A phenylalanine, with a second one right beside it, offers an aromatic ring on the loops of the target, a putative low-complexity protein from Oscillatoriales. The binder was a 63-residue helical minibinder. All structures and binding outcomes here are predictions drawn from modelled interfaces, and none was measured.

Target sequence: MYLGSQRGTLMIGGTNKELKNVKARNLTIAVVVLTLCSSCASDRAHLKHLQENNQCQGCNLVGANLKDRVLGGANLRGSNLDRVDLSSSNLFFADLENASLEGARIHSAVLSTANLKGANLRNADLSSADLSSADFSYADLRGASFENADVSNANFFNAQLSGANFEGANLESSKMEGAIGFVSDPDIITETH

Starting binder sequence: MSKKDKKFLRFLKMFGKIADEQLKAAKDDPEKRKKLKKKIKKRLKDLIDQNEETVKSIIKKLQ

Co-folded model of the target and the binder:
């Protein structure tokens, strides 16, 4: 019955079963490795997807290098951009509603007219950025730096601003109603009359 | 026309370009296109409301 079937391959049922188990285990290990690489590749696949389609809703982009990118109008709603480098990137009109940008580098970026409603921007570096007409309503901006940023006409309605640095920032026509933790210099508060 | 007026008109021009690109990308999905149009209209309304004085200034200068 086994004439010609013995080409140096699986000859014995028990050996065949053990060899199948080794191959299955190796396939399982390969799947676990590919799954772990797929998790890394998911972050890289999310980055590639963003770059190709200008959208990545709910994506994991943690720590991604997005420096000097053209992302105008990008749909990044609910994405995780913690510690991303967006320095000098163009995010004009981008949708970042409910995104997390904790500790992100956004230095000198263009975020004019961006939607950042409800975003987590704790400890983000927004220094020297163009944030004119951006919507920060309900955003968590605790410890964020707006040093030398243009926040003219920006909306900070109900934003959390405790510890935020506005040194040198252009606050012309910005809306601060309900903002929490915005510390005014006592000499600047004269308009509260 | 002021620098603020010119900057806002550039915003509107870029807004229109991006909106057209997004709608073109959704041309084969009428339901997605309808939802996208609604979102674009809301974003434009919000942008106008945040720049109300500049918009009024521009409108007055165009009359």
């Amino acid at each position: 019955m086994y004439l010609g079937s013995q080409r140096g391959t699986l000859m014995i049922g028990g050996t065949n079963k053990e060899l199948k188990n080794v191959k299955a285990r190796n396939l399982t290990i390969a799947v676990v490795v590919l799954t772990l690489c797929s998790s890394c590749a998911s972050d890289r696949a999310h980055l590639k997807h963003l770059q190709e389609n200008n959208q990545c809703q709910g994506c994991n982009l943690v720590g991604a290098n997005l420096k000097d990118r053209v992302l105008g109008g990008a749909n990044l709603r609910g994405s995780n951009l913690d510690r991303v480098d967006l320095s000098s990137s163009n995010l004009f009109f981008a949708d970042l509603e409910n995104a997390s940008l904790e500790g992100a580098r956004i230095h000198s970026a263009v975020l004019s007219t961006a939607n950042l409603k409800g975003a987590n921007l704790r400890n983000a570096d927004l220094s020297s950025a163009d944030l004119s007409s951006a919507d920060f309503s309900y955003a968590d901006l605790r410890g964020a730096s707006f040093e030398n940023a243009d926040v003219s006409n920006a909306n900070f309605f109900n934003a959390q601003l405790s510890g935020a640095n506005f040194e040198g920032a252009n606050l012309e026509s910005s809306k601060m109603e309900g903002a929490i933790g915005f510390v005014s210099d006592p000499d600047i508060i004269t308009e509260t009359h | 026309m002021s620098k603020k007026d010119k900057k806002f008109l550039r915003f509107l021009k870029m807004f229109g370009k991006i909106a057209d690109e997004q709608l073109k990308a959704a041309k084969d999905d009428p339901e997605k296109r309808k939802k996208l149009k609604k979102k674009i209209k809301k974003r434009l309304k919000d942008l106008i409301d945040q720049n109300e004085e500049t918009v009024k200034s521009i409108i007055k200068k165009l009359q």

Each variant was built on the best design up to that point, called the parent sequence, and compared with it. The first parent was the starting binder, which could not be placed on the target with confidence.

## Tyrosine at position 50

The mutant with tyrosine in place of Gln50, on the binder's second helix, was predicted to bind less avidly than the parent sequence. The change exchanged a flexible amide for a bulky aromatic ring. Neither design had a reliable pose, so no contact could explain the decline.

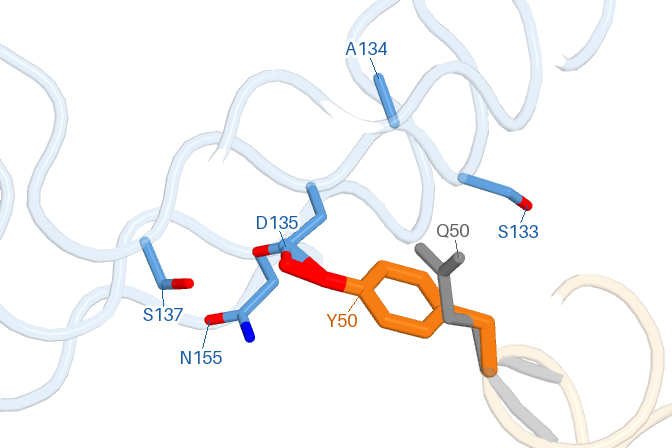
Tyrosine in place of Gln50 near target Ser133, Asp135 and Asn155, with the old binder overlaid on the new pose, the old side chain gray, the new one orange and target residues blue. Here and below, any dashes link polar atoms that lie close in one sampled model; only those that persist from model to model count as bonds in the text.

## Histidine at position 18

Histidine in place of Ile18, on the binder's first helix, was a predicted loss for binding. It made a hydrophobic position more polar, but with both placements uncertain, the cause remained open.

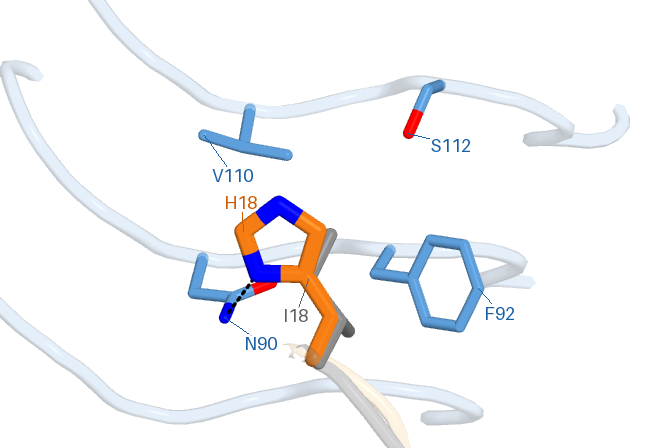
Histidine in place of Ile18 near target Asn90, Phe92 and Ser112, with the old binder overlaid on the new pose.

## Glutamate at position 51

Glutamate in place of Asn51 weakened modelled binding. The change lengthened a side chain on the binder's second helix and gave it a negative charge. Again, there was no trustworthy interface to interpret.

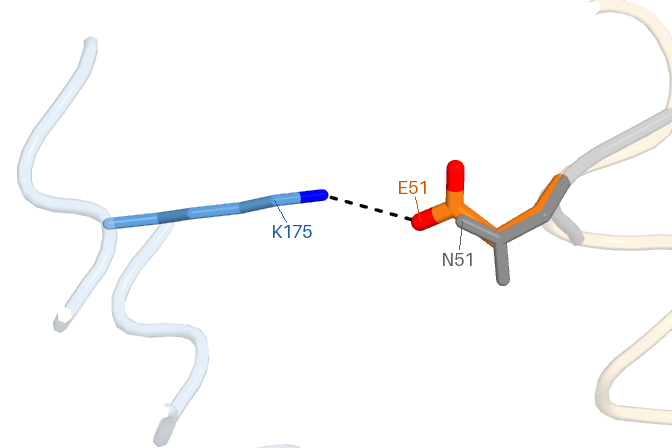
Glutamate in place of Asn51 near target Lys175, with the old binder overlaid on the new pose.

## Tyrosine at position 22

Set against the parent sequence, the variant with tyrosine in place of Gln22 was computed to be the inferior binder. An aromatic ring on the first helix left the docking as uncertain as before, and the starting sequence remained the parent.

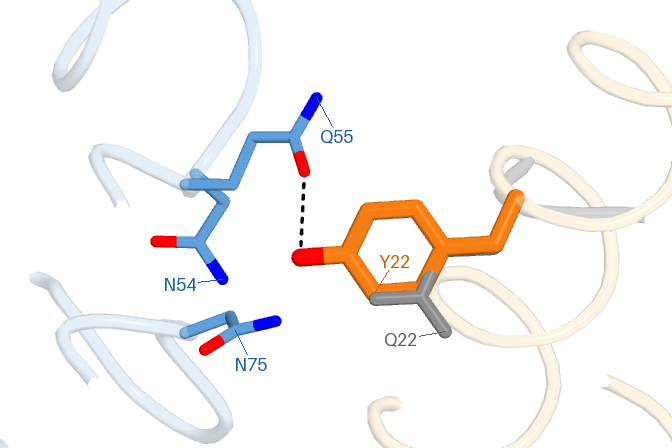
Tyrosine in place of Gln22 near target Asn54, Gln55 and Asn75, with the old binder overlaid on the new pose.

## Methionine at 11 and histidine at 46

The predicted effect of methionine in place of Phe11, together with histidine in place of Asp46, was stronger binding. A well-defined pose now emerged. On the binder's first helix, Met11 rested against target Phe92 and Thr113, while on the second, His46 grazed target Asp135.

A flexible methionine may have fitted where a rigid ring could not, and removing Asp46 may have relieved repulsion from the target's aspartate. Because the changes came together, neither could be credited alone. Both were carried into the new parent sequence.

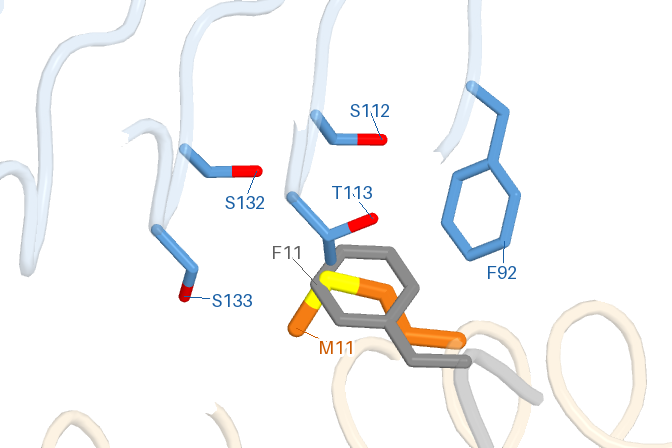
Methionine in place of Phe11, shown with target Phe92, Ser112, Thr113, Ser132 and Ser133.

## Tyrosine at position 4

The mutant with tyrosine in place of Lys4 was expected to bind less avidly than its parent. Near the start of the binder's first helix, the lysine had lain against target Glu172 and formed a salt bridge with it. Tyrosine still touched that glutamate and made a hydrogen bond to it, but a neutral hydroxyl was apparently a poor substitute for a positive charge. Lys4 stayed.

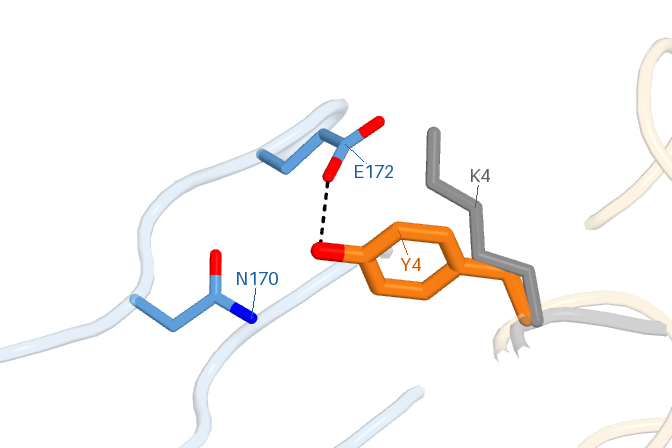
Tyrosine in place of Lys4, shown with target Asn170 and Glu172.

## Glutamate at position 49

Glutamate in place of Asp49 was binding-neutral, or nearly so, in the prediction. Either acid on the binder's second helix made only glancing contact with target Lys175. The extra methylene brought no new interaction, which suggested a peripheral position, and the parent kept its aspartate.

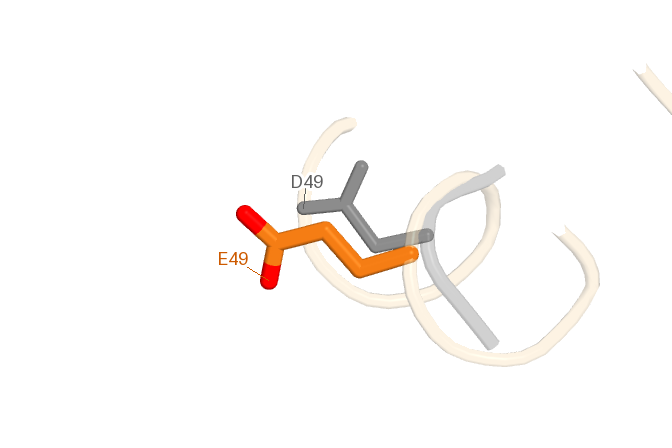
Glutamate in place of Asp49, with no target residue near enough to be drawn.

## Glycine at 4 and aspartate at 50

Glycine in place of Lys4, combined with aspartate in place of Gln50, sharply weakened predicted binding. In the parent, binder Lys4 had paired with target Glu172, while binder Gln50 had leaned on target Ser133 and hydrogen-bonded to the backbone of Ser133 and Asn153. The variant had no dependable pose.

Glycine removed the charge and tends to loosen helices, whereas aspartate is shorter than glutamine and cannot donate hydrogen bonds when ionized. Either change could have done the damage, and both were discarded.

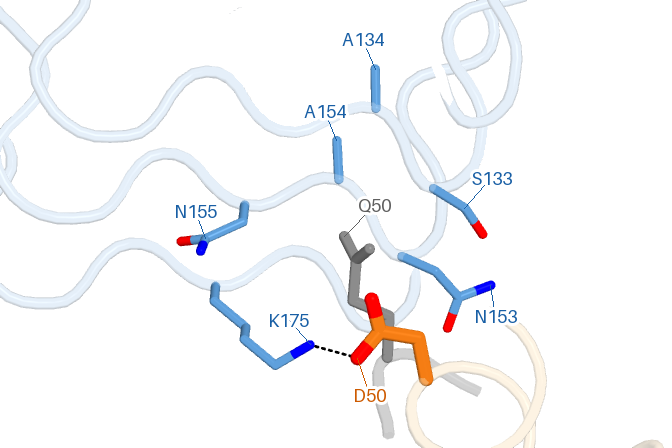
Aspartate in place of Gln50, shown with target Ser133, Ala134, Asn153, Ala154, Asn155 and Lys175.

## Glutamine at position 11

Compared with the parent sequence, the variant with glutamine in place of Met11 showed inferior modelled binding. The binder's methionine had nestled against target Phe92 and Thr113, but with glutamine the placement became uncertain. The two side chains have similar reach, so the polar amide was the likely problem beside an aromatic ring.

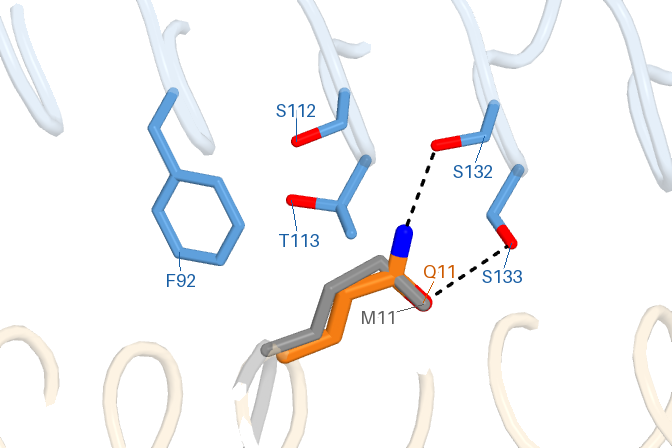
Glutamine in place of Met11, shown with target Phe92, Ser112, Thr113, Ser132 and Ser133.

## Valine at position 14

The predicted effect of valine in place of Met14 was much weaker binding. Met14, one turn along the binder's first helix from Met11, had also pressed on target Phe92. The valine variant no longer docked convincingly. Although hydrophobic, valine may have been too short to reach the ring, and it is also less suited to a helix.

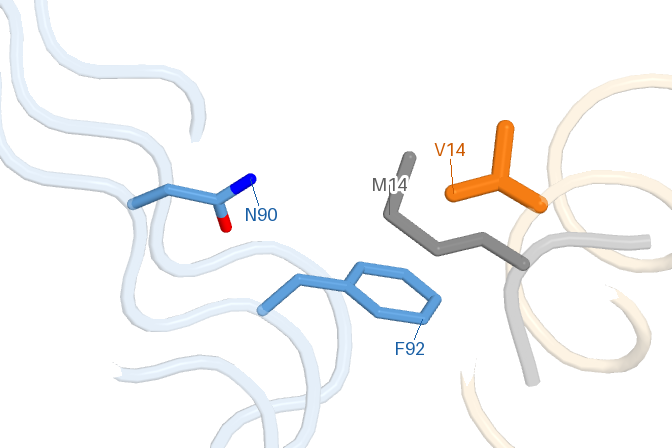
Valine in place of Met14, shown with target Asn90 and Phe92.

## Alanine at position 11

The mutant with alanine in place of Met11 was predicted to bind far less avidly than the parent. A lone methyl group replaced the chain that had spanned target Phe92 and Thr113, and the pose became unreliable. Taken with the glutamine variant, this implied that the position needed length as well as nonpolar character.

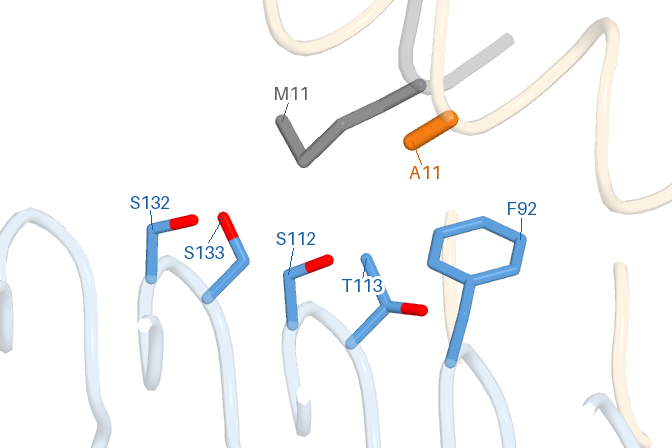
Alanine in place of Met11, shown with target Phe92, Ser112, Thr113, Ser132 and Ser133.

## Alanine at position 14

Alanine in place of Met14 was a large computed loss for binding. As with valine, the side chain that had covered target Phe92 was cut short and no clear pose survived. Alanine favors helices, so lost reach explained the two variants better than helix disruption did. The parent retained both methionines.

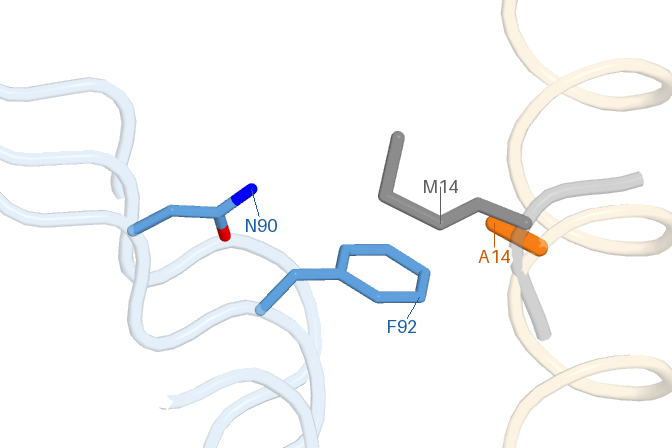
Alanine in place of Met14, shown with target Asn90 and Phe92.

## Methionine at position 15

Methionine in place of Phe15 greatly strengthened predicted binding. The phenylalanine on the binder's first helix had contacted only target Phe93, whereas methionine lay against both Phe92 and Phe93. Its pliable chain and polarizable sulfur suit aromatic surfaces, and probably let it settle against the pair more closely than a stiff ring could. This variant became the parent sequence.

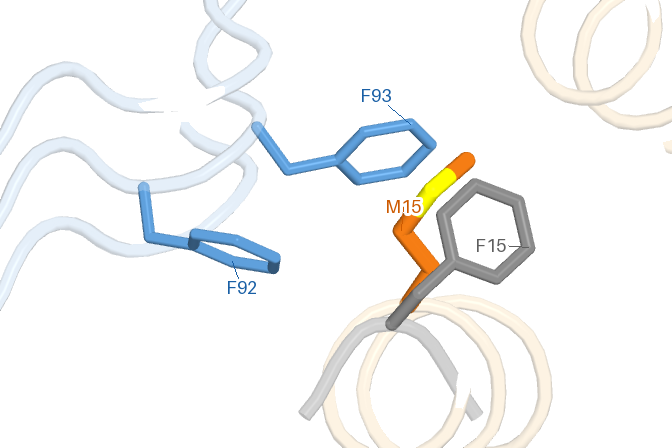
Methionine in place of Phe15, shown with target Phe92 and Phe93.

## Isoleucine at position 11

Set against this new parent, the variant with isoleucine in place of Met11 was far inferior in modelled binding. The binder's isoleucine still met target Phe92 but lost the contact with Thr113. Hydrophobicity alone was evidently not enough: a shorter, branched side chain seemed unable to bridge the two residues. Met11 was kept.

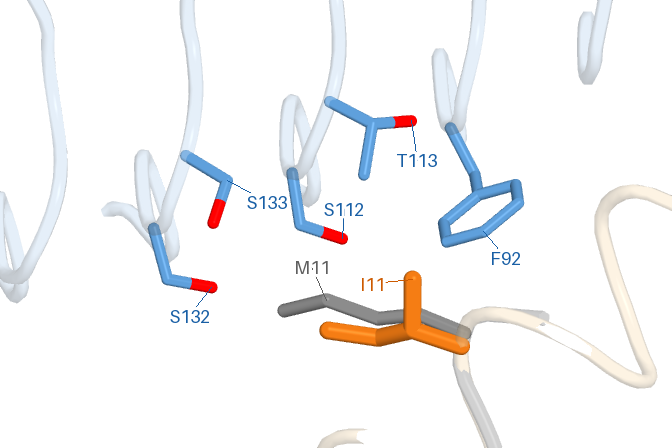
Isoleucine in place of Met11, shown with target Phe92, Ser112, Thr113, Ser132 and Ser133.

## Tryptophan at position 7

The expected effect of tryptophan in place of Lys7 was a steep drop in binding. From the binder's first helix, the lysine had formed salt bridges with target Asp130 and Asp150 and a hydrogen bond with Ser132. With tryptophan, the binder could not be confidently positioned. A large, neutral indole presumably had little to offer this acidic patch, and the change was dropped.

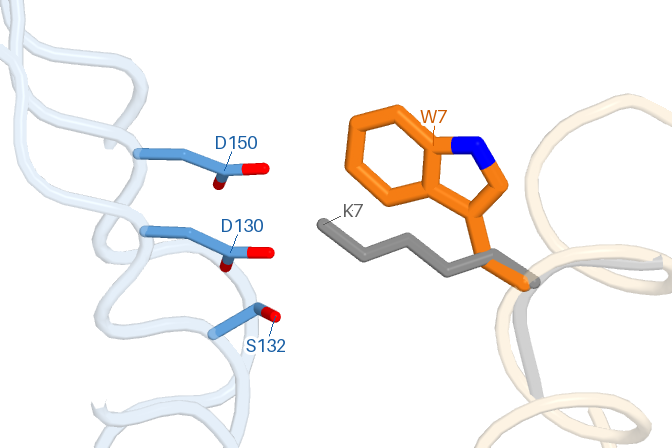
Tryptophan in place of Lys7 near target Asp130, Ser132 and Asp150, with the variant overlaid on the earlier design's pose.

## Methionine at position 50

The mutant with methionine in place of Gln50 was expected to bind more avidly than the parent sequence. The binder's glutamine had hydrogen-bonded to the backbone of target Ser133, Ala134 and Asn153. Methionine gave up those side-chain bonds, kept a bond from its own backbone to Asn153, and packed along target Asn153, Ala154, Asn155 and Lys175. Elsewhere, the salt bridge between binder Lys39 and target Asp95 disappeared.

The broader packing apparently outweighed these losses. Tyrosine had fared poorly here, albeit in an earlier parent, so flexibility may have mattered more than bulk. The change was kept.

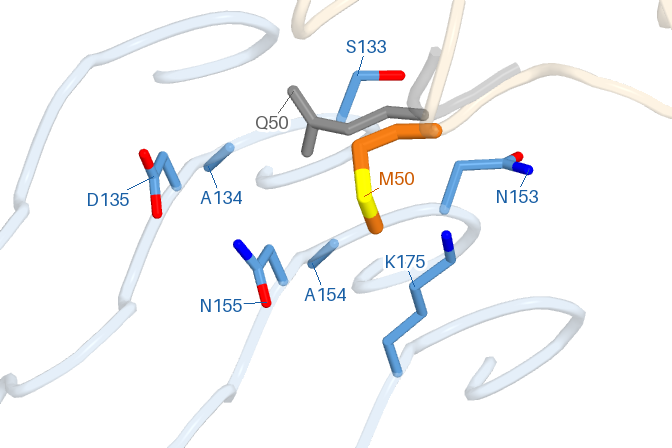
Methionine in place of Gln50, shown with target Ser133, Ala134, Asp135, Asn153, Ala154, Asn155 and Lys175.

## What the target asks of a binder

The best design overall carried Met11, Met15, His46 and Met50. It had a confidently modelled interface and was predicted to bind far better than the starting sequence.

Final binder sequence: MSKKDKKFLRMLKMMGKIADEQLKAAKDDPEKRKKLKKKIKKRLKHLIDMNEETVKSIIKKLQ

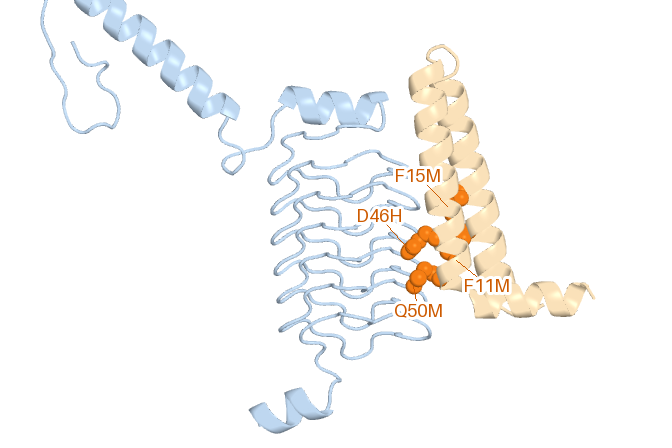
The final complex, with the target pale blue, the binder pale orange and the side chains that differ from the start as orange spheres.

The predictions favored long, flexible, nonpolar side chains around target Phe92, Phe93 and Thr113, supplied by binder Met11, Met14 and Met15. Binder Ile18 extended this patch to target Gly72 and Gly73. The predictions also favored positive charge at binder positions 4 and 7, facing target Glu172 and the Asp130 and Asp150 pair, respectively.

On the binder's second helix, methionine was preferred at position 50, against target Asn153 to Asn155. Its neighbors filled out the modelled interface, though their individual contributions were not isolated: His46 met target Asp135 and Asn155, Leu47 met Thr113, Arg43 hydrogen-bonded to the backbone of Phe93, Ala94 and Thr113, and Asn51 bonded to Ser133. Position 49 accepted either acid. Binder Lys39 and Lys42 remained near the like charges of target Arg77 and Lys117, a possible liability that went untested.

The predictions argued against short or branched residues at binder positions 11 and 14, a polar amide at 11, a rigid phenyl ring at 15, and neutral aromatics in place of the lysines at 4 and 7.